Mutating a minibinder against a DUF3806 domain protein

The target is a DUF3806 domain-containing protein from unclassified Gammaproteobacteria.

Target sequence: MQLGLLLVATLFSSAAQAQESVFTTLSPEELAEYQFDDSEIPFEVSDINLGQRAIMERQRRQIRDLMQRHFGSDRLRGDDADLVRFQQLIDDQRIRSSDVSTWQALGIAFGDLLVARHGLQWVVYEDEYGASKALRWRQTDNFVFPVTLFSKRVQFEEAIDVVNLYAELSQTITAFKARPEPLQMP

Starting binder: MSELRRKLEEVKNFLIEKLGLSEEEAEAFVEAVVKTYKKYYPQNQRKAIRMVRAVKELYAEKIKKVLDDEEALRALEIIDEAYERALEALAKNQ

In silico complex, binder last:
Amino acid sequence: MQLGLLLVATLFSSAAQAQESVFTTLSPEELAEYQFDDSEIPFEVSDINLGQRAIMERQRRQIRDLMQRHFGSDRLRGDDADLVRFQQLIDDQRIRSSDVSTWQALGIAFGDLLVARHGLQWVVYEDEYGASKALRWRQTDNFVFPVTLFSKRVQFEEAIDVVNLYAELSQTITAFKARPEPLQMP
Amino acid sequence: MSELRRKLEEVKNFLIEKLGLSEEEAEAFVEAVVKTYKKYYPQNQRKAIRMVRAVKELYAEKIKKVLDDEEALRALEIIDEAYERALEALAKNQ
């Protein structure tokens, strides 16, 4: 038992001593040359159901209430002014880092801006990792996932630049729109 | 300390205990997984998961070149577990 552990540790130590460690940071060239599994990840798309819609409406109310308390107005304009107000909520620490629910509500509000500006549709995207709300371009296989965008960056302890995130997603969406539309039938 | 940072620290400790990696080696594995997930997550969180899986496969190929088949199999089982723990922590609340 202890001999087996020593053998494993010795073998890895010897491999590391004889060659450069396998566990060094991967270079961009290594990642680019690796042939990934090129099969598409299986997924299903469905409409937002009544229960999911009710949850989203509560999330929208959460953000409007927060905006009313912080700015004296709960109005969302559907333009770049909304991004500035989202950034101010974040910079003024109006959402606690542990409050995942409110960060996701901000993701819903941010997604609504993307809908207004780019004509996307809210859908449910489901695969082996579960169901997520996503924004879809028409009936294509092109999606963005705004709901956890902010909560994940908080989880990663990264700064949030709302305008830059919006710009990056807008470029991605513009690329989606440039692709040929798939045939709607059979 | 955040829950994510704690869980990633547990993955590092698991690798050190089970494979005898140095702290630097265990950190490199976790960093590769985390940096890959972060790179792709803003555009498409499902692609981020796919690319993390690809990172695991790249490390698996490197291990197979260094270790004999039997030793590689044991190491790969431990790497698969470390990968699953790291990915579960990263993909939580998706």
């Amino acid at each position: 038992m202890q001999l087996g552990l020593l053998l494993v540790a010795t073998l890895f130590s010897s491999a590391a001593q004889a060659q450069e460690s396998v566990f060094t940071t991967l270079s961009p060239e290594e990642l680019a040359e690796y042939q990934f599994d090129d099969s598409e990840i299986p997924f299903e798309v469905s409409d937002i159901n009544l229960g999911q819609r009710a949850i989203m409406e509560r999330q929208r109310r959460q953000i409007r209430d927060l905006m009313q308390r912080h700015f004296g107005s709960d109005r969302l304009r559907g333009d770049d002014a909304d991004l500035v107000r989202f950034q101010q909520l974040i910079d003024d620490q109006r959402i606690r880092s542990s409050d995942v629910s409110t960060w996701q509500a901000l993701g819903i509000a941010f997604g609504d801006l993307l809908v207004a500006r780019h004509g996307l549709q809210w859908v449910v995207y489901e695969d082996e990792y579960g169901a997520s709300k996503a924004l879809r371009w028409r009936q294509t296989d092109n999606f963005v996932f705004p709901v956890t965008l902010f909560s994940k960056r908080v989880q990663f302890e990264e700064a949030i630049d709302v305008v830059n995130l919006y710009a990056e997603l807008s470029q991605t969406i513009t690329a989606f729109k440039a692709r040929p539309e798939p045939l709607q039938m059979p | 300390m955040s829950e994510l940072r704690r869980k990633l620290e547990e993955v590092k400790n698991f690798l050190i205990e089970k494979l005898g990696l140095s702290e630097e080696e265990a950190e490199a594995f976790v960093e590769a997984v985390v940096k890959t997930y972060k790179k792709y997550y803003p555009q498409n969180q499902r692609k981020a998961i796919r690319m993390v899986r690809a990172v695991k496969e790249l490390y698996a190929e490197k291990i197979k070149k260094v270790l004999d088949d039997e030793e590689a199999l044991r190491a790969l089982e431990i790497i698969d577990e470390a990968y699953e723990r790291a990915l579960e922590a990263l993909a939580k609340n998706q």

All structures and outcomes here are computed predictions, and none has been checked by experiment.

1. What does R53H+A54Q+N93L do to the binder? Result: predicted affinity falls, so the starting sequence remains our template, the best design so far. In helix 3, R53 makes a salt bridge with target E128 and a hydrogen bond with target Y129, while A54 rests against target Y34 and F36. Loop residue N93 only grazes the surface. The mutant cannot be placed reliably, but histidine may lack the reach, or glutamine may crowd the aromatic rings.

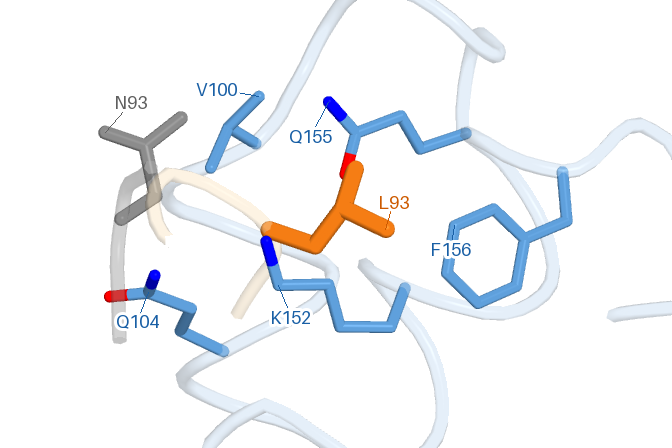
N93L laid onto the template's pose near target V100, Q104 and K152, with the old side chain gray, the new one orange and target residues blue. Throughout, dashed lines are the polar contacts of just the one model drawn; the discussion ignores those that don't recur across predictions.

2. How does A28T+Q45P+E57K fare? Result: it comes out ahead in the prediction and becomes the template. P45 keeps Q45's contact with target F145 but gives up hydrogen bonds to target S132 and T148. Positions 28 and 57 let go of target T24 and Y34, the binder shifts, and its K47 pairs with target D38. Proline may suit the start of helix 3, though no single mutation can take the credit.

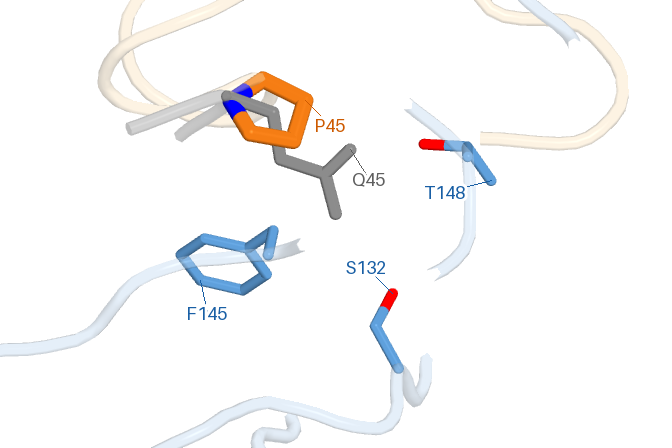
Q45P beside target S132, F145 and T148.

3. What about K35A+K92P+Q94L? Result: predicted affinity hardly moves, and the template stays. Position 35 has no lasting contact either way. In the binder's tail, P92 preserves a backbone hydrogen bond to target K152, which evidently needs no lysine side chain, and L94 meets target Y129 without a net benefit.

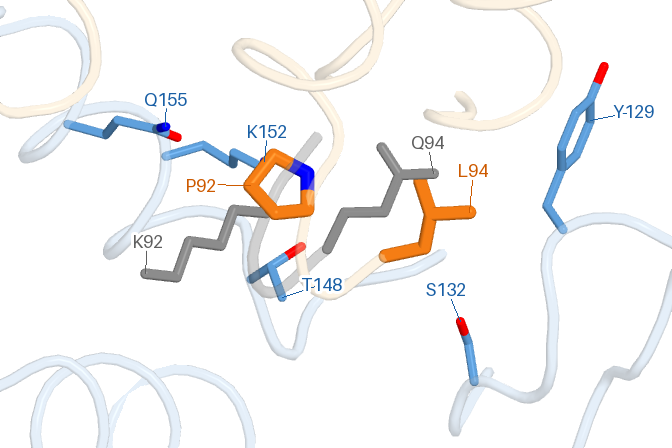
Q94L and K92P near target Y129, T148 and K152.

4. Does E61I+K62Y+I63L in helix 3 make a difference? Result: the prediction is about level, so the template stands. Y62 trades a salt bridge with target E30 for contact with target L11 and T25, while I61 and L63 reach target L26 and V8. The binder shifts, and its new hydrophobic contacts may merely offset what it loses.

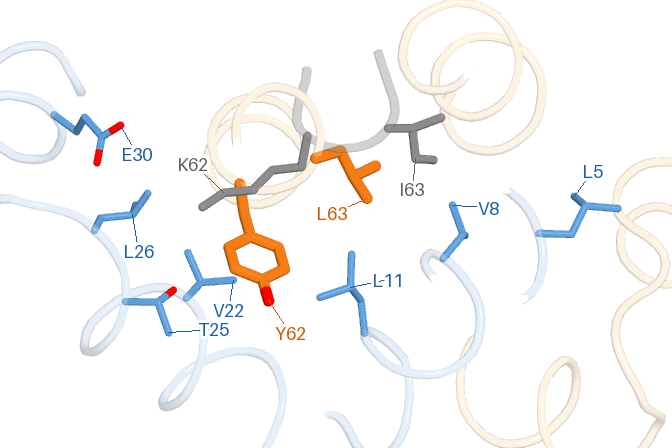
K62Y and I63L among target V8, L11, T25 and E30.

5. What happens with E25Q+F29Y+K47E? Result: this design is expected to hurt badly. Neither E25 nor F29 holds the target steadily in the template, whereas K47 pairs with target D38. No dependable arrangement emerges for the mutant. Repulsion between E47 and that aspartate is one plausible cause.

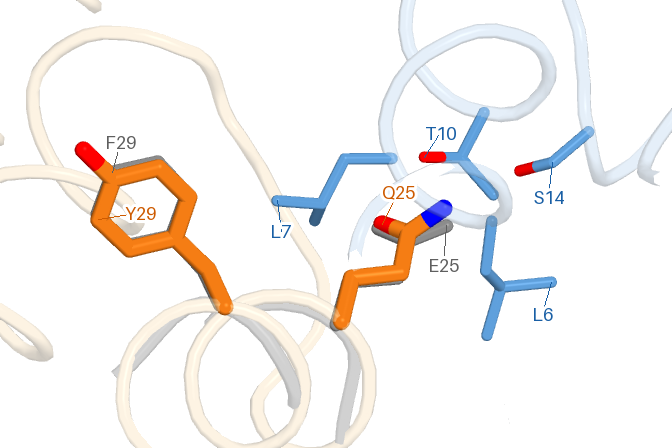
E25Q and F29Y overlaid on the template's pose, with target L6, L7, T10 and S14.

6. Where does P45D+Y59I+E71R land? Result: it comes out behind in the prediction. D45 only brushes target F145, I59 loses the tyrosine's contact with target L26, and R71 finds no partner. The binder also shifts, separating K47 from target D38. A charged aspartate is probably a poorer neighbor for phenylalanine than proline's nonpolar ring.

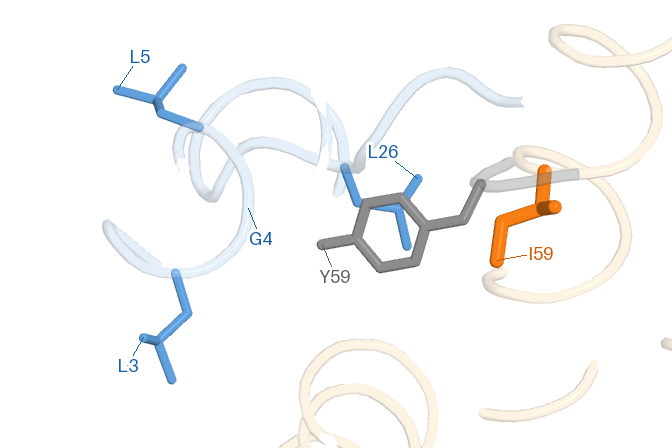
Y59I with target L3, L5 and L26.

7. What is the effect of A26L+P45Q+R46A? Result: predicted affinity falls sharply, and the binder's placement becomes uncertain. In the template, A26 is off the interface and P45 touches target F145. R46 does much more, forming a salt bridge with target D127 and hydrogen bonds to the target's S132 and G130 backbone. Alanine's side chain can supply none of these, making it the likeliest culprit.

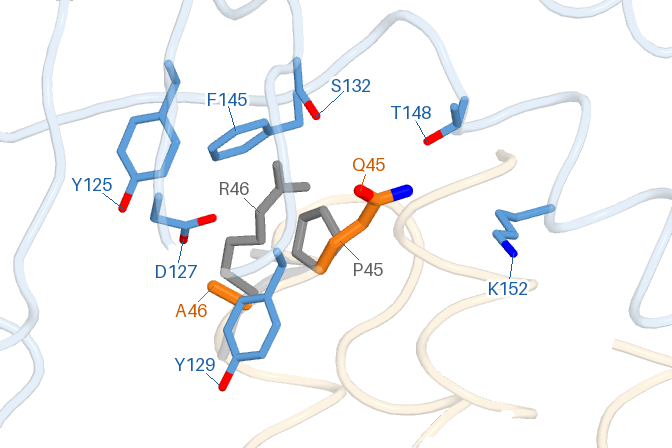
R46A and P45Q laid onto the template's pose near target D127, S132 and F145.

8. How does F29R+N44I+L58F compare? Result: it is expected to reduce affinity greatly. The template's loop residue N44 lies against target F145, and L58 against target L26 and Y34. Phenylalanine might crowd the latter patch, or a charge at 29 might disturb the binder's fold, but without a reliable complex the cause stays open.

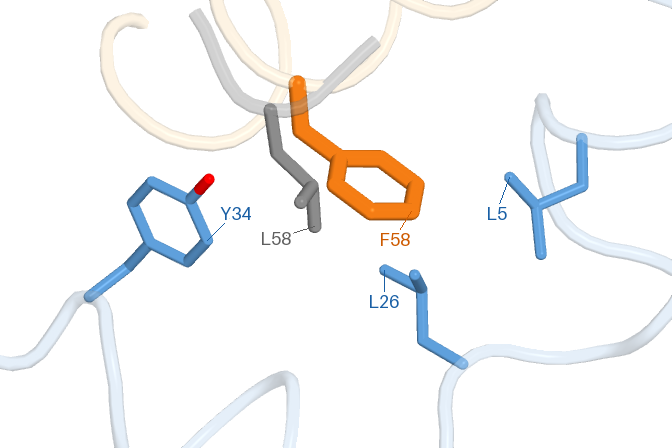
L58F superimposed on the template's pose beside target L26 and Y34.

9. What follows from Y37W+Y41H+R46Y? Result: the design comes out far behind in the prediction. Y37 and Y41 in helix 2 normally lean on target F156 and K152, and tyrosine at 46 cannot reproduce the salt bridge to target D127. Three contact points change together, and the mutant has no trustworthy fit to help separate them.

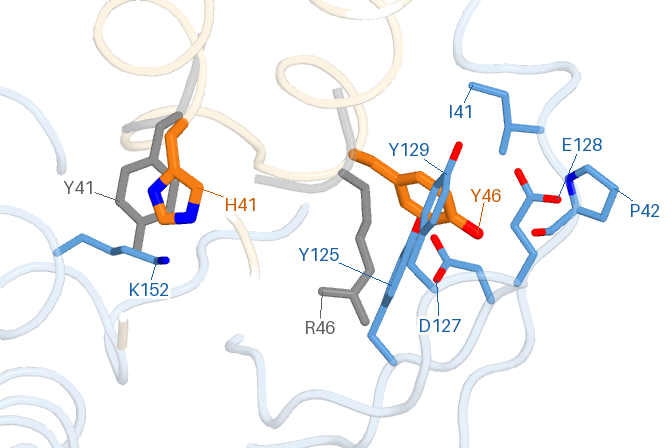
R46Y and Y41H placed on the template's pose near target Y125, D127 and K152.

10. Does L19K+Y59L+A91M change things? Result: no real change in affinity is expected, and the template is kept. K19 has no steady partner, L59 loosens the contact with target L26, and M91 only skims target Y129 and K152. Binder F29 gains target F23, perhaps compensating for K47's lost salt bridge.

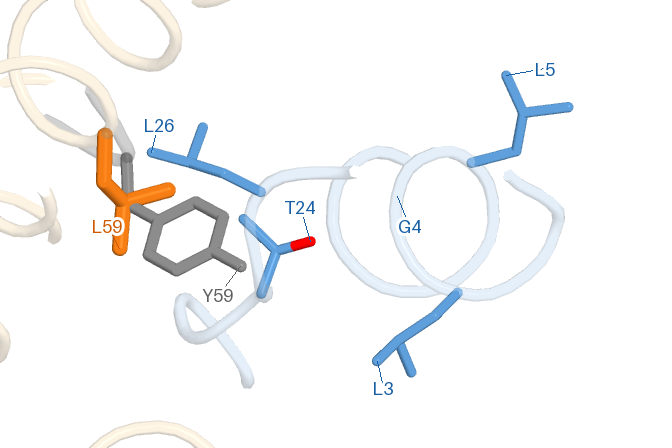
Y59L near target L5, T24 and L26.

11. And Q43F+P45D+R46Q? Result: predicted affinity drops steeply, with no convincing placement. These positions span the turn into helix 3, where Q43 and P45 lie near target F145. Glutamine at 46 can form hydrogen bonds but lacks arginine's charge and reach toward target D127, although either neighboring mutation could share the blame.

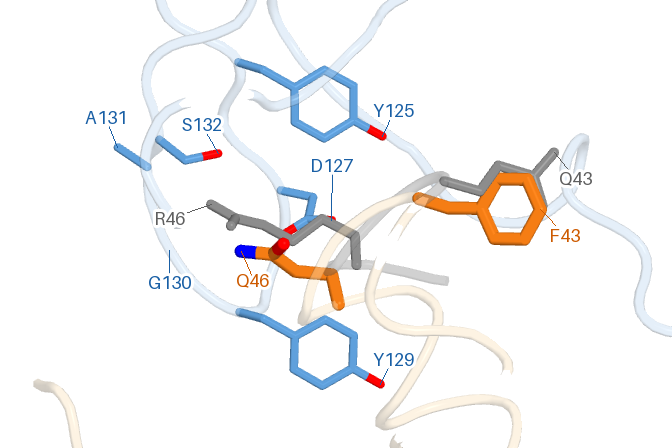
R46Q and Q43F with target Y125, D127 and S132.

12. What does R53Q+Y59L+A91G do? Result: it roughly ties in the prediction, leaving the template in place. Q53 retains the hydrogen bond to target Y129, suggesting that arginine is dispensable here. As the binder shifts, L59 moves from target L26 to target V22 and F23, while position 91 remains marginal.

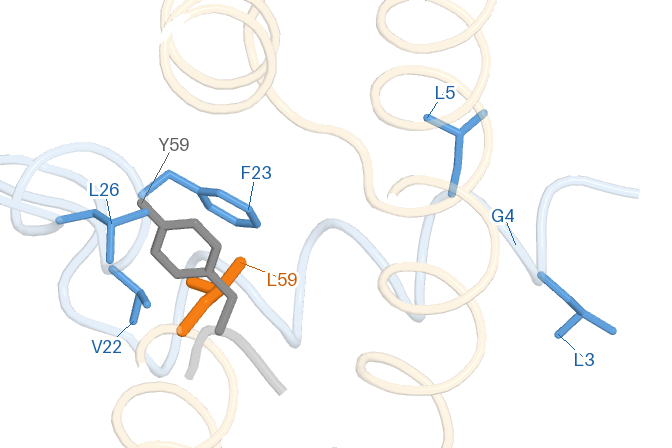
Y59L among target V22, F23 and L26.

13. How does K47D+L58K+Q94R turn out? Result: it is expected to hurt. D47 loses the salt bridge to target D38, and K58 brings a charge to the hydrophobic patch at target L26 and Y34. R94 pairs with target D127 while R46 loses that pairing, so the new salt bridge appears only to replace an old one.

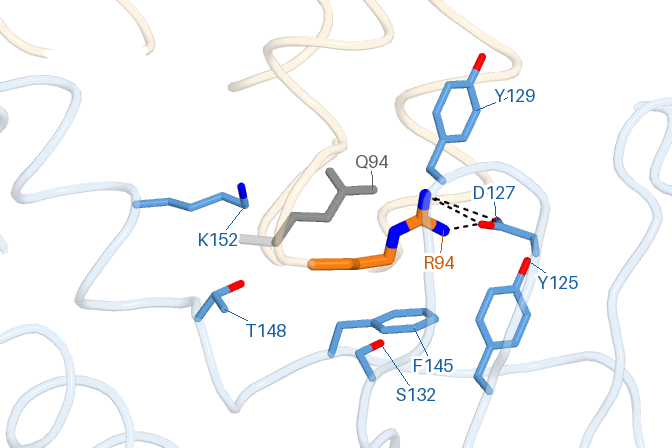
Q94R beside target Y125, D127 and F145.

14. What comes of E25Q+R46H+L58I? Result: predicted affinity rises greatly, and this design becomes the template. H46 hydrogen-bonds to target D127 and S132 and nestles against target Y125 and A131, suggesting that a compact polar ring can stand in for the salt bridge. Q25 and T28 now touch target F23, and I58 adds target L31 to its existing partners. All three mutations may contribute.

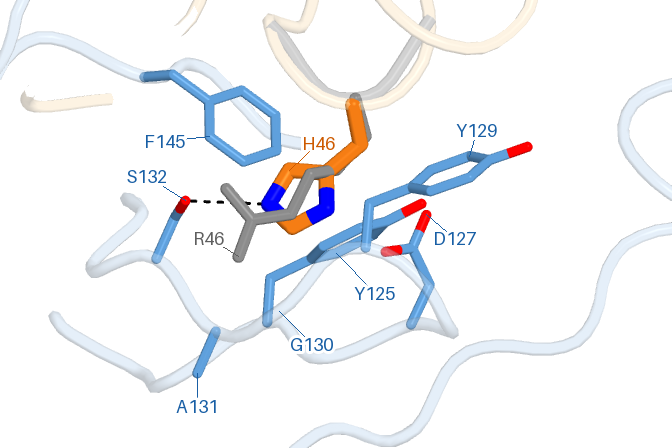
R46H among target Y125, D127, A131 and S132.

15. What about Y37L+Y41I+I49A? Result: a large loss of affinity is predicted. L37 no longer holds target K152 and F156, although I41 still touches both and A49 still meets target Y129. The binder shifts, losing contacts from T28 to target F23 and from V55 to target L26. The smaller side chains probably fill the interface less well.

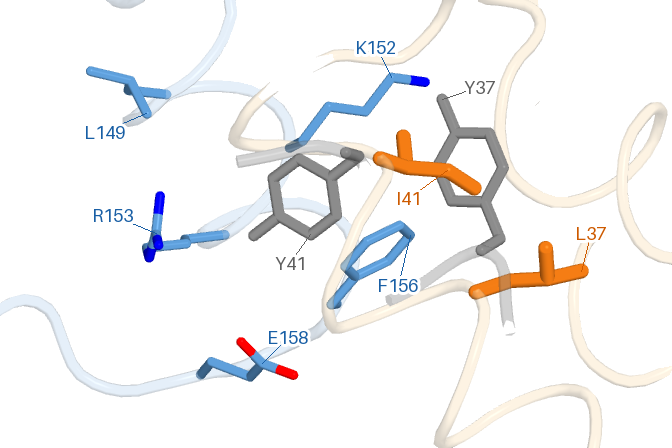
Y41I and Y37L near target K152 and F156.

16. Does E31Q+D68G+N93D matter? Result: predicted affinity is essentially unchanged, and so the template stays. Positions 31 and 68 have no regular target partners. D93, like asparagine, touches target V100 and makes a backbone hydrogen bond with target Q104, which may explain the tolerance.

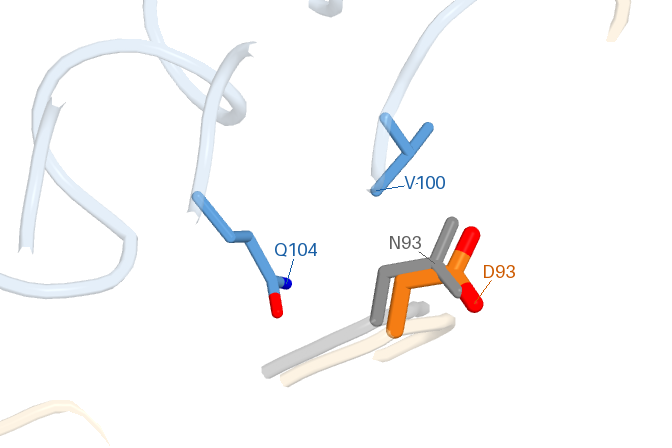
N93D beside target V100 and Q104.

17. How does Q25E+H46R+L67K fare? Result: it falls far behind in the prediction. R46 regains the salt bridge to target D127 but lacks histidine's contact with target A131. E25 still touches target F23, while K67 loses leucine's contact with target A18. This fits a benefit from Q25 or H46, but the new charge at 67 could also be responsible.

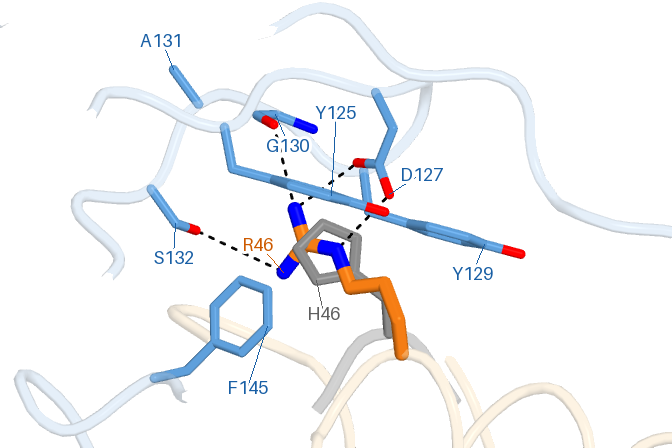
H46R with target D127, G130, A131 and S132.

The best overall is design 14, which carries E25Q+A28T+Q45P+R46H+E57K+L58I and is predicted to bind far better than the starting binder.

Final sequence: MSELRRKLEEVKNFLIEKLGLSEEQAETFVEAVVKTYKKYYPQNPHKAIRMVRAVKKIYAEKIKKVLDDEEALRALEIIDEAYERALEALAKNQ

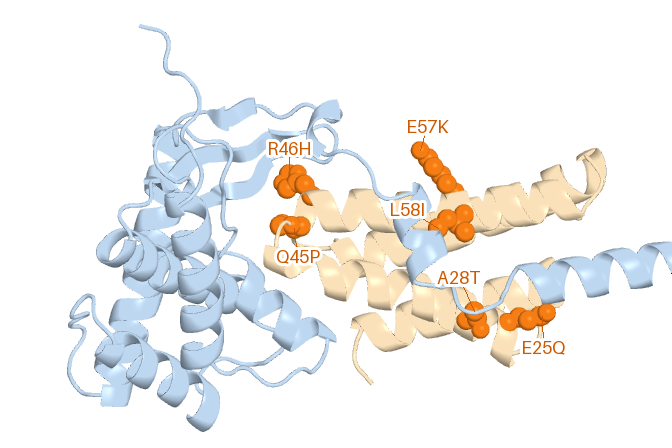
The final complex, with the target pale blue, the binder pale orange and side chains that differ from the start shown as orange spheres.

What does this target want? The predictions favor a binder side chain at 46 that bonds to both target D127 and S132: histidine in the best design, or arginine in earlier ones. Nearby, they favor P45 against target F145, and positive K47 and R50 facing the target's acidic D38.

The other favored contacts are largely hydrophobic. Aromatic Y37 and Y41 cover target K152 and F156, I58 fits target L26, L31 and Y34, and uncharged Q25, T28, F29 and Y59 gather around target F23.

The predictions disfavor designs with alanine, glutamine or tyrosine at 46, acids at 45 or 47, lysine at 58 or 67, or smaller side chains at 37, 41 and 49 together. Because every mutation arrives with others, each of these preferences is an inference.